The target was an MmcB family DNA repair protein from Lactobacillaceae.

Target sequence: MTKTLDTKNVEHALWRFTHKLGVYGCFEVTLGLGMTRDHKEIVDYITYDKTGVVRCYEIKTSYADFKSSARKSWWGNFNYLVVTPEVYSKIEANRDIIGGIGIYVVGENGLPESVRRGSRHQLTVGERVSIIESMVRSMDREEQKLYRIKPY

Starting binder sequence: GLFDYKVDENSPDVKDIKAELLQMKAQGQTSLDNLKLYVKNIVEDSKPEGIKEEKIKKLMSVAIVFIKELLGVDEKVLKILKDTVKKEMAKN

Backbone model:
């Protein structure tokens, strides 16, 4: 399934927003390994920073996608929906606010704008290590793909 | 002033702050050091989120109101927390 143009725009905005010294980001991270063996969950974008804070982002570029998407476990210290203005307008109109979950709106060519603060959640050391390990695994997978195309 | 903000308890942000403080109370994590860290974290967490200073001031005012109302801290502790807020806001 190929990504829509809106999804690519939002992903690029997230990268621009988070591409800073000491912040490590990874797209499409599979979580659940080492946390539970019952299910796996793909998180659209995760950042980890030098202070040990994990931020999870879920991109929704249509309201139907928001309403129909799989249930999320919200693994991060902070967890966010990242949506277009159209999707946010519908979330507000239908009062679909999820407690503790932050919301970013990404307009055309803009950086993400916070319209709702995310609540901080505690992670155990084991949970944090498991998330970082999953990010490393995803990064290694992408590194291998790039190396095969263009060896160093 | 900074702490005279009228709280709208129906605001989702306000409800989230109330829930966070009630959870801290339930977990026995309401020492002065923990409360100082909580208010400091609101400012520090807001920088990566890109939250505007006006909204940060609102969130801090709400936090102080609920720390007083839900946790019943004395005026000496409230003054320390307000000073902590002012210090953290000045760093922005």
């Amino acid at each position: 399934m190929t990504k829509t143009l809106d999804t690519k725009n939002v992903e690029h905005a997230l990268w621009r927003f988070t591409h800073k010294l000491g912040v490590y980001g990874c797209f499409e991270v599979t979580l659940g390994l080492g946390m539970t063996r019952d299910h796996k969950e793909i998180v659209d974008y995760i950042t980890y920073d030098k202070t040990g804070v994990v931020r999870c982002y879920e991109i929704k570029t249509s309201y139907a996608d928001f309403k129909s998407s799989a249930r999320k476990s919200w693994w991060g210290n902070f967890n966010y929906l990242v949506v277009t203005p159209e999707v946010y307008s519908k979330i507000e109109a239908n009062r679909d606010i999820i407690g503790g979950i932050g919301i970013y709106v990404v307009g055309e060519n803009g950086l993400p704008e916070s319209v709702r603060r995310g609540s901080r959640h505690q992670l155990t050391v084991g949970e944090r290590v498991s998330i970082i390990e999953s990010m490393v695994r995803s990064m290694d997978r992408e590194e291998q793909k790039l190396y095969r195309i263009k060896p160093y | 002033g900074l702490f005279d903000y009228k709280v709208d308890e129906n605001s989702p942000d306000v409800k989230d702050i109330k829930a966070e403080l009630l959870q801290m109370k339930a977990q026995g994590q309401t020492s002065l050091d923990n409360l100082k860290l909580y208010v400091k974290n609101i400012v520090e967490d807001s920088k990566p989120e890109g939250i505007k200073e006006e909204k940060i001031k609102k969130l801090m005012s709400v936090a102080i109101v609920f720390i007083k109302e839900l946790l019943g801290v004395d005026e000496k502790v409230l003054k320390i927390l307000k000073d902590t807020v002012k210090k953290e806001m000045a760093k922005n």

All structures and binding changes described here came from a computer model's predictions, not from measurements.

## Mutant 1: E20->S

E20, in the binder's first helix, formed a salt bridge with target R117 and both hydrogen-bonded to and packed against target S119. Swapping it for serine was disfavored by the calculation, and the model could no longer place the binder reliably. Serine is short and uncharged, so it probably could not bridge the two loop residues.

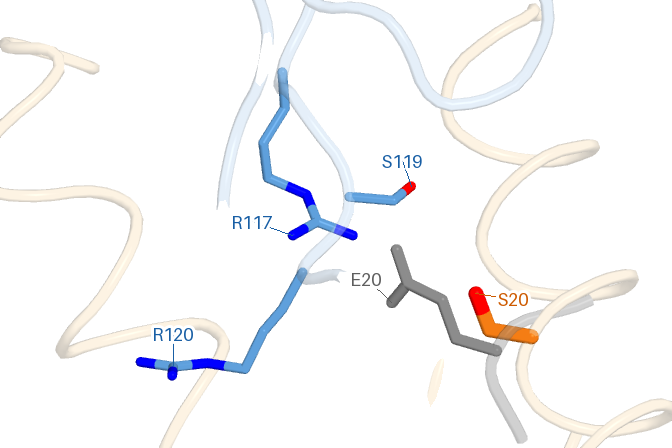
E20->S beside target R117, S119 and R120, with the old side chain in gray, the new one in orange and target residues in blue. In every panel, a dashed line is a polar contact in that particular model; only those that persist from model to model count as bonds in the text.

## Mutant 2: D16->E

One turn earlier, binder D16 paired with target R116 and hydrogen-bonded to the backbone of target G100. The calculation disfavored D16->E, leaving the binding position uncertain. The charge was unchanged, which suggested that an extra carbon put the carboxylate out of register with its partners.

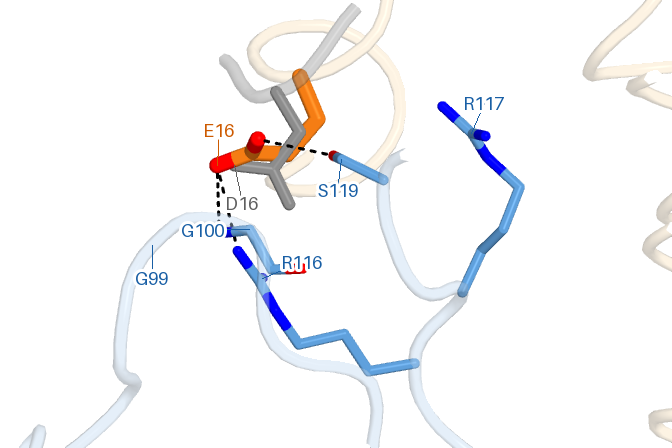
D16->E near target G100, R116 and R117.

## Mutant 3: N41->D

N41, in the binder's second helix, only grazed target R120. Replacing it with aspartate was disfavored, and no dependable complex emerged. An acid beside an arginine might seem a natural match, and the original light contact did not explain the setback.

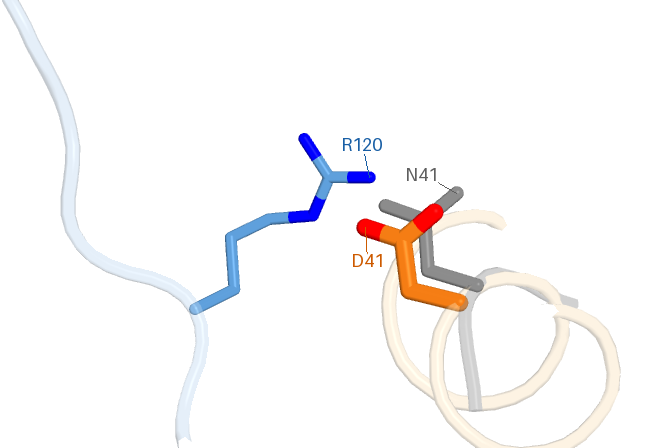
N41->D beside target R120, with the mutant overlaid on the earlier design's pose.

## Mutant 4: I64->F

I64, in the binder's third helix, had no lasting contact with the target. The calculation favored I64->F, making this mutant the current lead. F64 also stayed clear of the target, while binder E49 stopped packing against target Y104. Better packing within the binder was possible, but the interface offered no explanation.

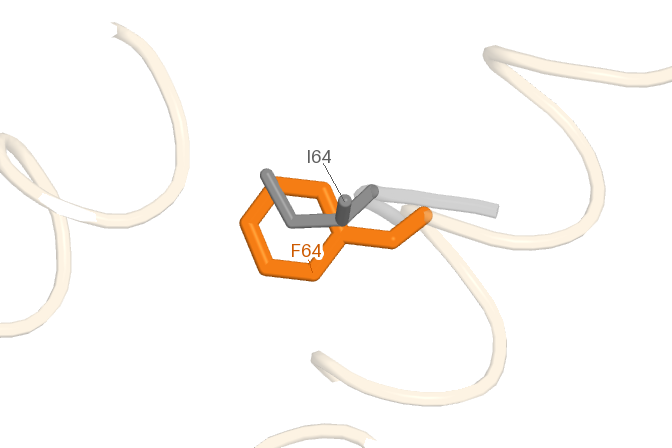
I64->F, with no target residue near enough to be drawn.

## Mutant 5: T30->S, I42->V, I51->V

These swaps each trimmed one carbon from the binder. T30 sat in a loop with no regular target contact, I42 in the second helix brushed target R117, and I51 in another loop packed against that arginine. The combination was strongly disfavored, and the model failed to settle on a binding position. Thinner packing around R117 was a plausible cause, though no single swap could be blamed.

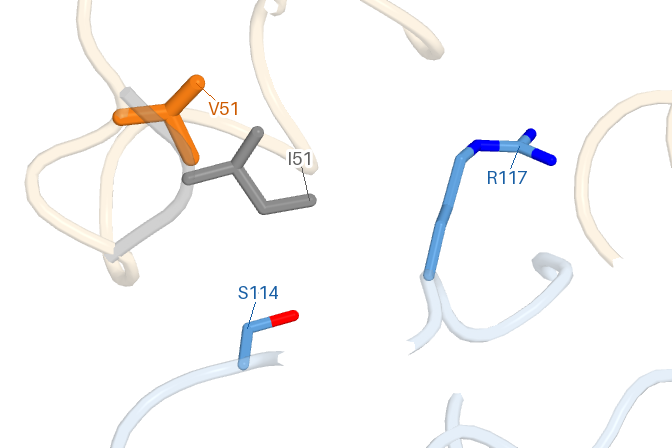
I51->V near target S114 and R117, overlaid on the earlier design's pose.

## Mutant 6: E20->V, E49->L, G50->A

Binder E20 held target R117 and S119, and binder G50, in a loop, lightly touched target F17. E49, in the second helix, formed a salt bridge with target R55, packed against and hydrogen-bonded to target Y80, and reached the backbone of target G118. Its own backbone bonded to target Y104.

The calculation strongly disfavored the three swaps together and gave no trustworthy placement. Valine and leucine side chains cannot form hydrogen bonds or salt bridges, so two polar anchors were probably lost at once.

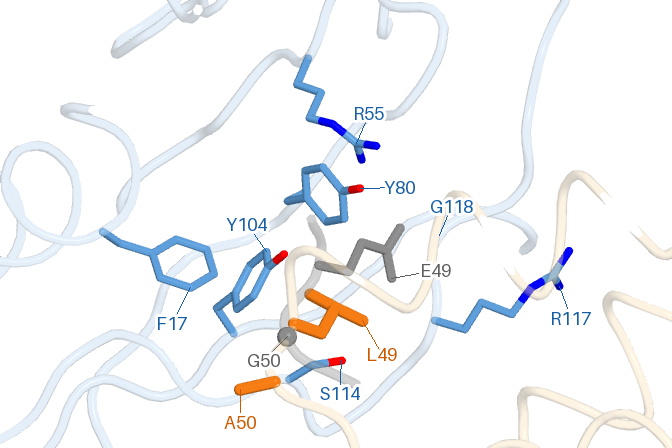
E49->L and G50->A near target F17, R55, Y80 and Y104, overlaid on the earlier design's pose.

## Mutant 7: E49->Q

This swap kept the length of binder E49 but removed the charge that paired with target R55 beside Y80. It was favored by the calculation and became the current lead.

Q49 still packed against Y80 and kept the hydrogen bonds involving target Y104 and G118. The salt bridge and the bond to Y80 disappeared, as did binder P48's packing against target R55. Those losses did not explain the gain, but they suggested that charge was dispensable here.

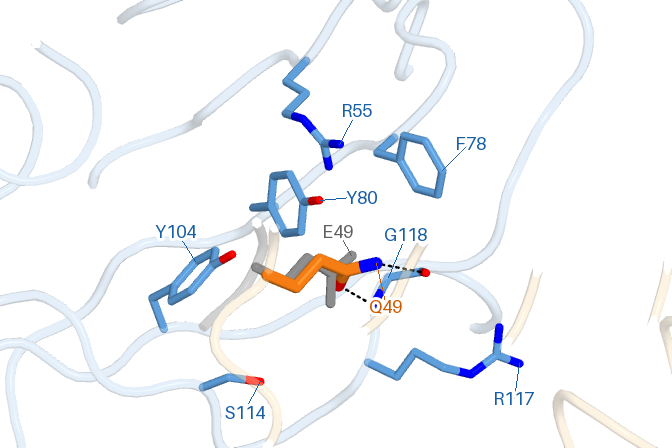
E49->Q among target R55, Y80, Y104 and G118.

## Mutant 8: D13->N, Q49->N

D13, in the binder's first helix, lightly touched target R116 and R117, while binder Q49 engaged target Y80, Y104 and G118. Changing both to asparagine was heavily disfavored.

The binder shifted. N13 only skimmed target V115 through R117, while N49 packed against target F17 and R55 and hydrogen-bonded to Y57, Y80 and Y104. Binder I42 and E44 gained contacts, but the first helix lost its links to target I97, G100 and S119. The new contacts apparently could not make up for that loosened helix.

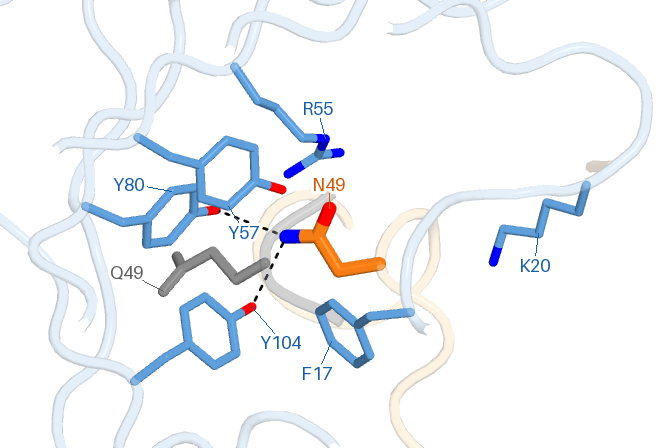
Q49->N near target F17, R55, Y57, Y80 and Y104, with the earlier binder overlaid on the new pose.

## Mutant 9: N41->L, K55->R, T84->V

Binder N41 now packed against target R120, K55 in the third helix just reached target V115, and T84 in the fourth helix had no consistent target contact. The calculation favored this trio of swaps, and all three were carried forward.

The binder's new R55 packed against target S114 and hydrogen-bonded to both its side chain and backbone. L41 only brushed R120, V84 stayed out of the interface, and binder D16 lost its bond to target G100. Arginine's reach and multiple hydrogen-bond donors made it a likely contributor, although it was not tested alone.

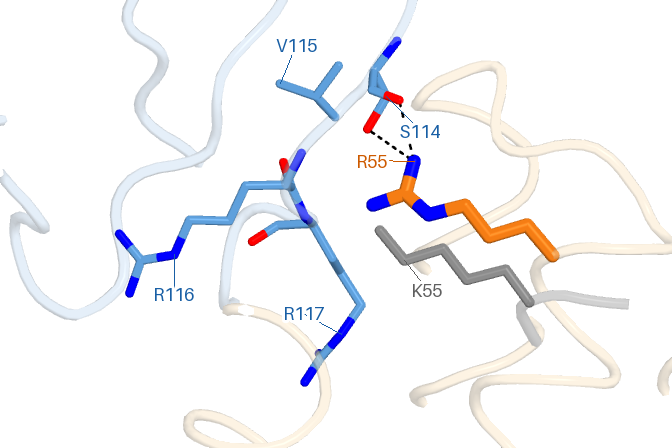
Binder K55->R beside target S114, V115, R116 and R117.

## Mutant 10: D16->N, L59->I

In the current lead, D16 formed a salt bridge with target R116, and L59 in the third helix grazed target R117. This pair of swaps was strongly disfavored. N16 traded the salt bridge for a hydrogen bond to the R117 backbone, while I59 touched as lightly as leucine had. The missing charge was the likelier cause, though the two effects were not separated.

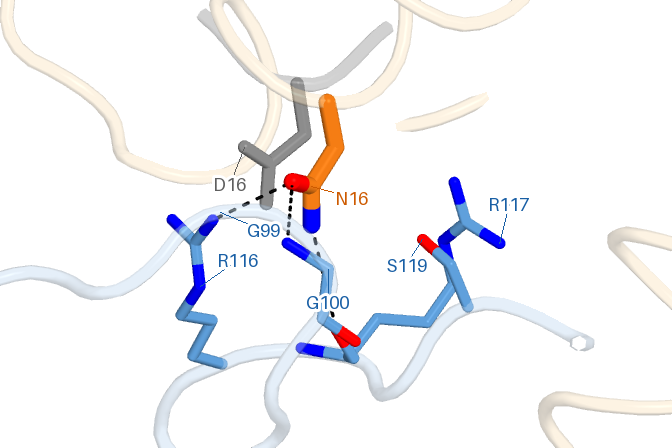
D16->N near target G100, R116 and R117.

## Mutant 11: D13->Q

Binder D13 hydrogen-bonded to the backbone of target R117 in the current lead. On its own, D13->Q was sharply disfavored by the calculation, with no convincing docked arrangement. Glutamine is both longer and neutral, and either difference could have upset a short link to this arginine-rich loop.

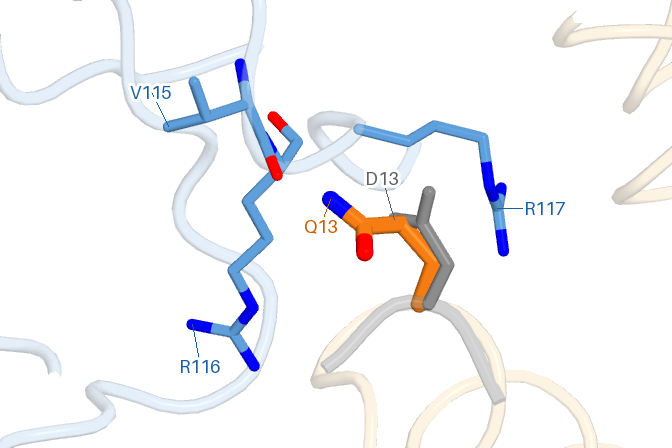
D13->Q near target V115, R116 and R117, overlaid on the earlier design's pose.

## Mutant 12: D45->E

D45, in the binder's second helix, packed against target F78 and formed a salt bridge with target R120. The calculation disfavored the longer acid. E45 kept both interactions, although binder Q49 lost a hydrogen bond to target Y80 that it had in the current lead. The extra carbon may have nudged the helix, but the contacts gave no firm explanation.

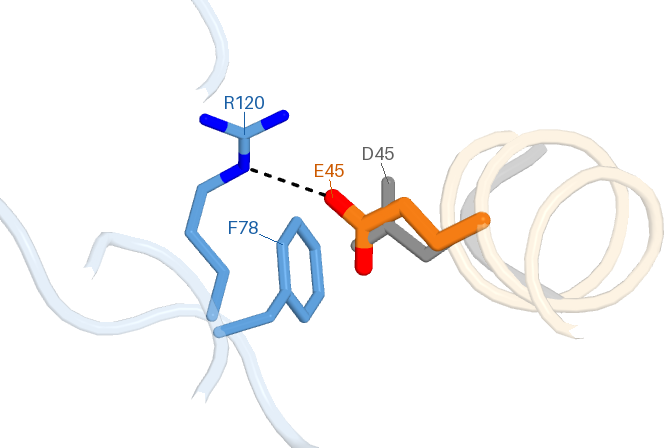
D45->E beside target F78 and R120.

## Mutant 13: E20->N, D45->K

Binder E20 paired with target R117 and hydrogen-bonded to S119, while binder D45 lay against target F78 and paired with R120. Neutralizing the first and reversing the charge of the second was strongly disfavored, and the binder's placement became doubtful. Both salt bridges were ruled out, and the lysine probably faced repulsion from R120.

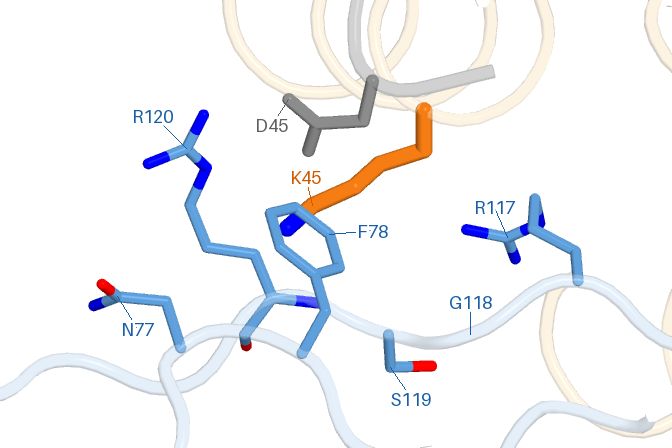
D45->K near target F78, R117 and R120, overlaid on the earlier design's pose.

## Mutant 14: N10->I, D45->E, R55->Y

Binder N10 sat in a loop without a stable target contact, D45 met target F78 and R120, and binder R55 gripped target S114. The calculation came out heavily against this mutant and found no reliable way to dock it. D45->E had already been disfavored alone, and tyrosine probably could not reproduce arginine's hydrogen bonds.

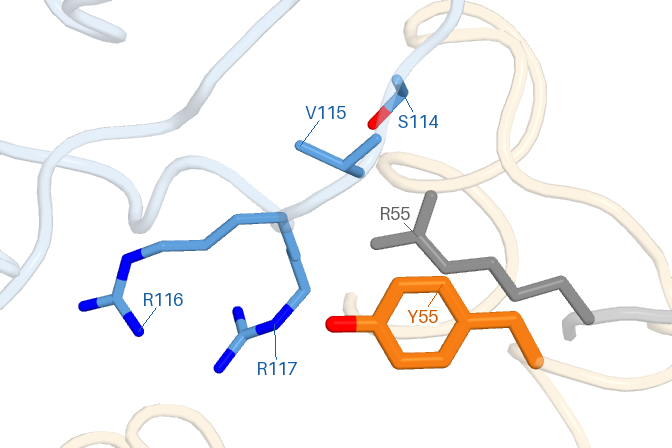
Binder R55->Y near target S114, V115, R116 and R117.

## Mutant 15: L2->P, P48->I

L2, near the binder's N-terminus, had no persistent target contact, and P48 in the second helix lightly touched target R55. Together the swaps were favored, giving a new current lead.

Neither new residue made more contact than the old one. Elsewhere, binder D16 regained target G100, L41 packed against target R120, and binder R55 bonded to the backbone of target V115, while Q49 lost its bond to target Y80. Removing a proline may have let the helix settle differently, but that remained an inference.

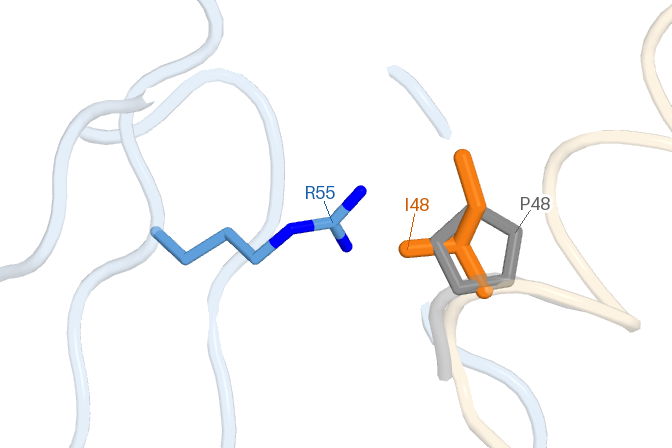
P48->I beside target R55.

## Mutant 16: Q49->L, R55->L, L59->Y

Binder Q49 engaged target Y80, Y104 and G118, binder R55 hydrogen-bonded to target S114 and V115, and L59 grazed target R117. These three swaps were strongly disfavored by the calculation, which left the complex poorly defined. The two leucines removed side-chain hydrogen bonding from both anchors, and the tyrosine may have added crowding.

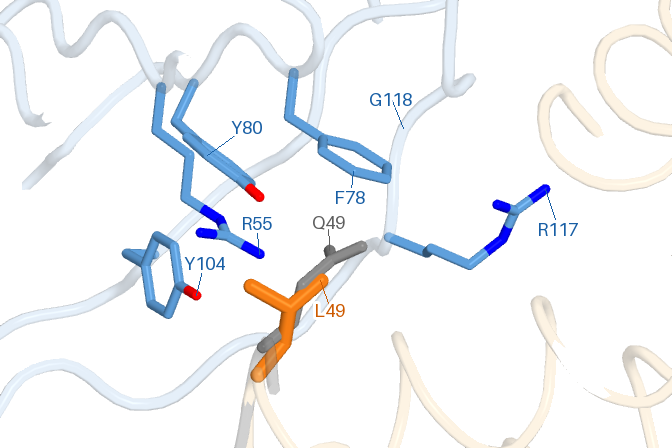
Q49->L near target R55, Y80, Y104 and G118.

## Mutant 17: I42->F, Q49->E

Binder I42 only brushed target R117, while Q49 packed against target Y80 and G118 and hydrogen-bonded to Y104 and G118. The calculation favored adding the ring and restoring the acid, so this mutant became the current lead.

F42 packed against R117. E49 kept the bonds to Y104 and G118, added bonds to target Y80 and S114, and packed against Y80, Y104, S114 and R117. Binder E20 and L59 also gained packing, against target S119 and R117 respectively.

Aromatic rings often sit well against arginine, so F42 may have helped seat this region. Because glutamine had earlier beaten glutamate, the preference at 49 either depended on its surroundings or was outweighed by the ring.

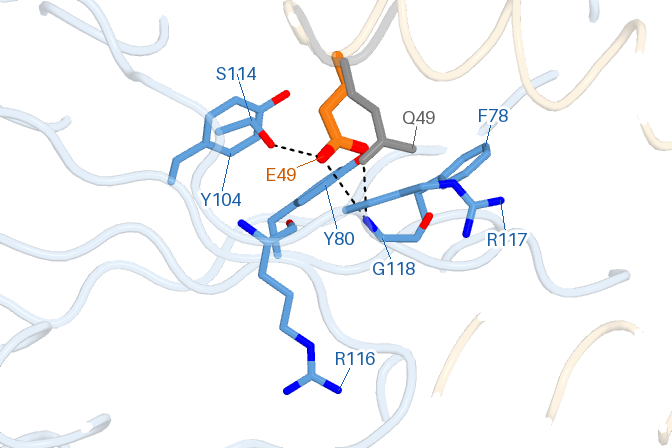
Q49->E among target Y80, Y104, S114, R117 and G118.

## Mutant 18: P12->L, D16->S, F42->I

P12, in the binder's first helix, packed against target I97 and R116. Binder D16 held target G100 and R116, and F42 rested on target R117. Changing all three was strongly disfavored.

L12 preserved proline's contacts, but S16 exchanged both of aspartate's for a hydrogen bond to R117, and I42 only grazed that arginine. Binder D13 gained packing against R117, while binder R55 lost its bond to target V115. Losing the acid and the ring together probably accounted for much of the drop.

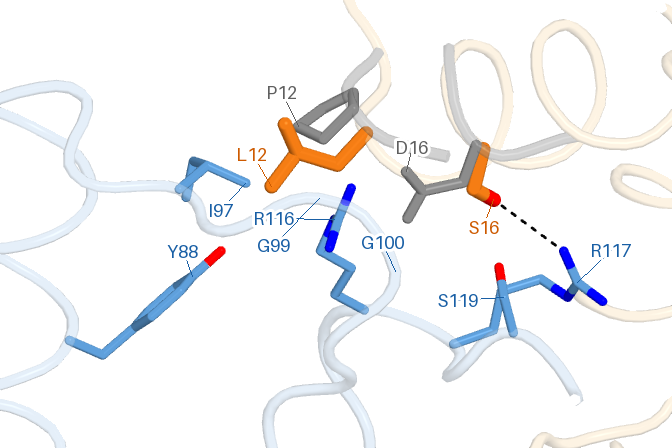
D16->S and P12->L near target I97, G100, R116 and R117.

## What the target wanted

Mutant 17 was the best design overall, with a confidently modelled interface, and the calculation strongly favored it over the start. It carried L2->P, N41->L, I42->F, P48->I, K55->R, I64->F and T84->V, with position 49 back at glutamate.

Final binder sequence: GPFDYKVDENSPDVKDIKAELLQMKAQGQTSLDNLKLYVKLFVEDSKIEGIKEERIKKLMSVAFVFIKELLGVDEKVLKILKDVVKKEMAKN

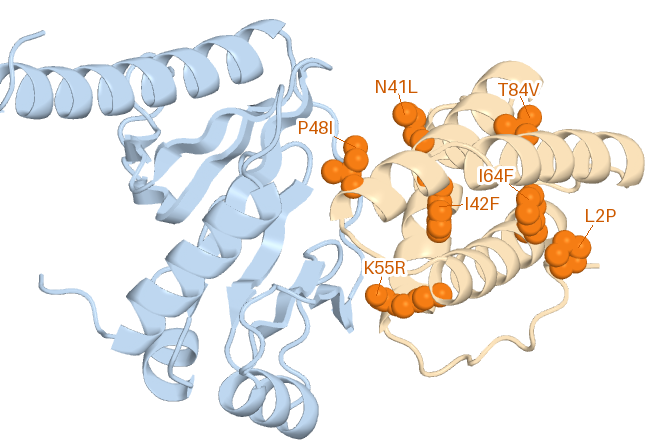
The final complex, with the target in pale blue, the binder in pale orange and side chains that differ from the start as orange spheres.

The predictions favored a binder that met the target's arginine-rich loop with well-placed acids: D16 at R116, E20 at R117 and S119, D45 at R120, and D13 at the R117 backbone. Length mattered as well as charge, since glutamate was disfavored at both 16 and 45.

Around those acids, the favored design packed binder F42, I51 and L59 against target R117, L41 against R120, and P12 against I97 and R116. Position 49 suited a long polar side chain, glutamate or glutamine, that could reach target Y80 and G118. Arginine at binder position 55 supplied hydrogen bonds to target S114 and V115.

The calculation argued against neutralizing or lengthening the loop-facing acids, and against adding another at 41. Mutants that put leucine or asparagine at 49, replaced the binder's R55 or thinned the packing around target R117 were also disfavored, though those warnings came only from combined swaps.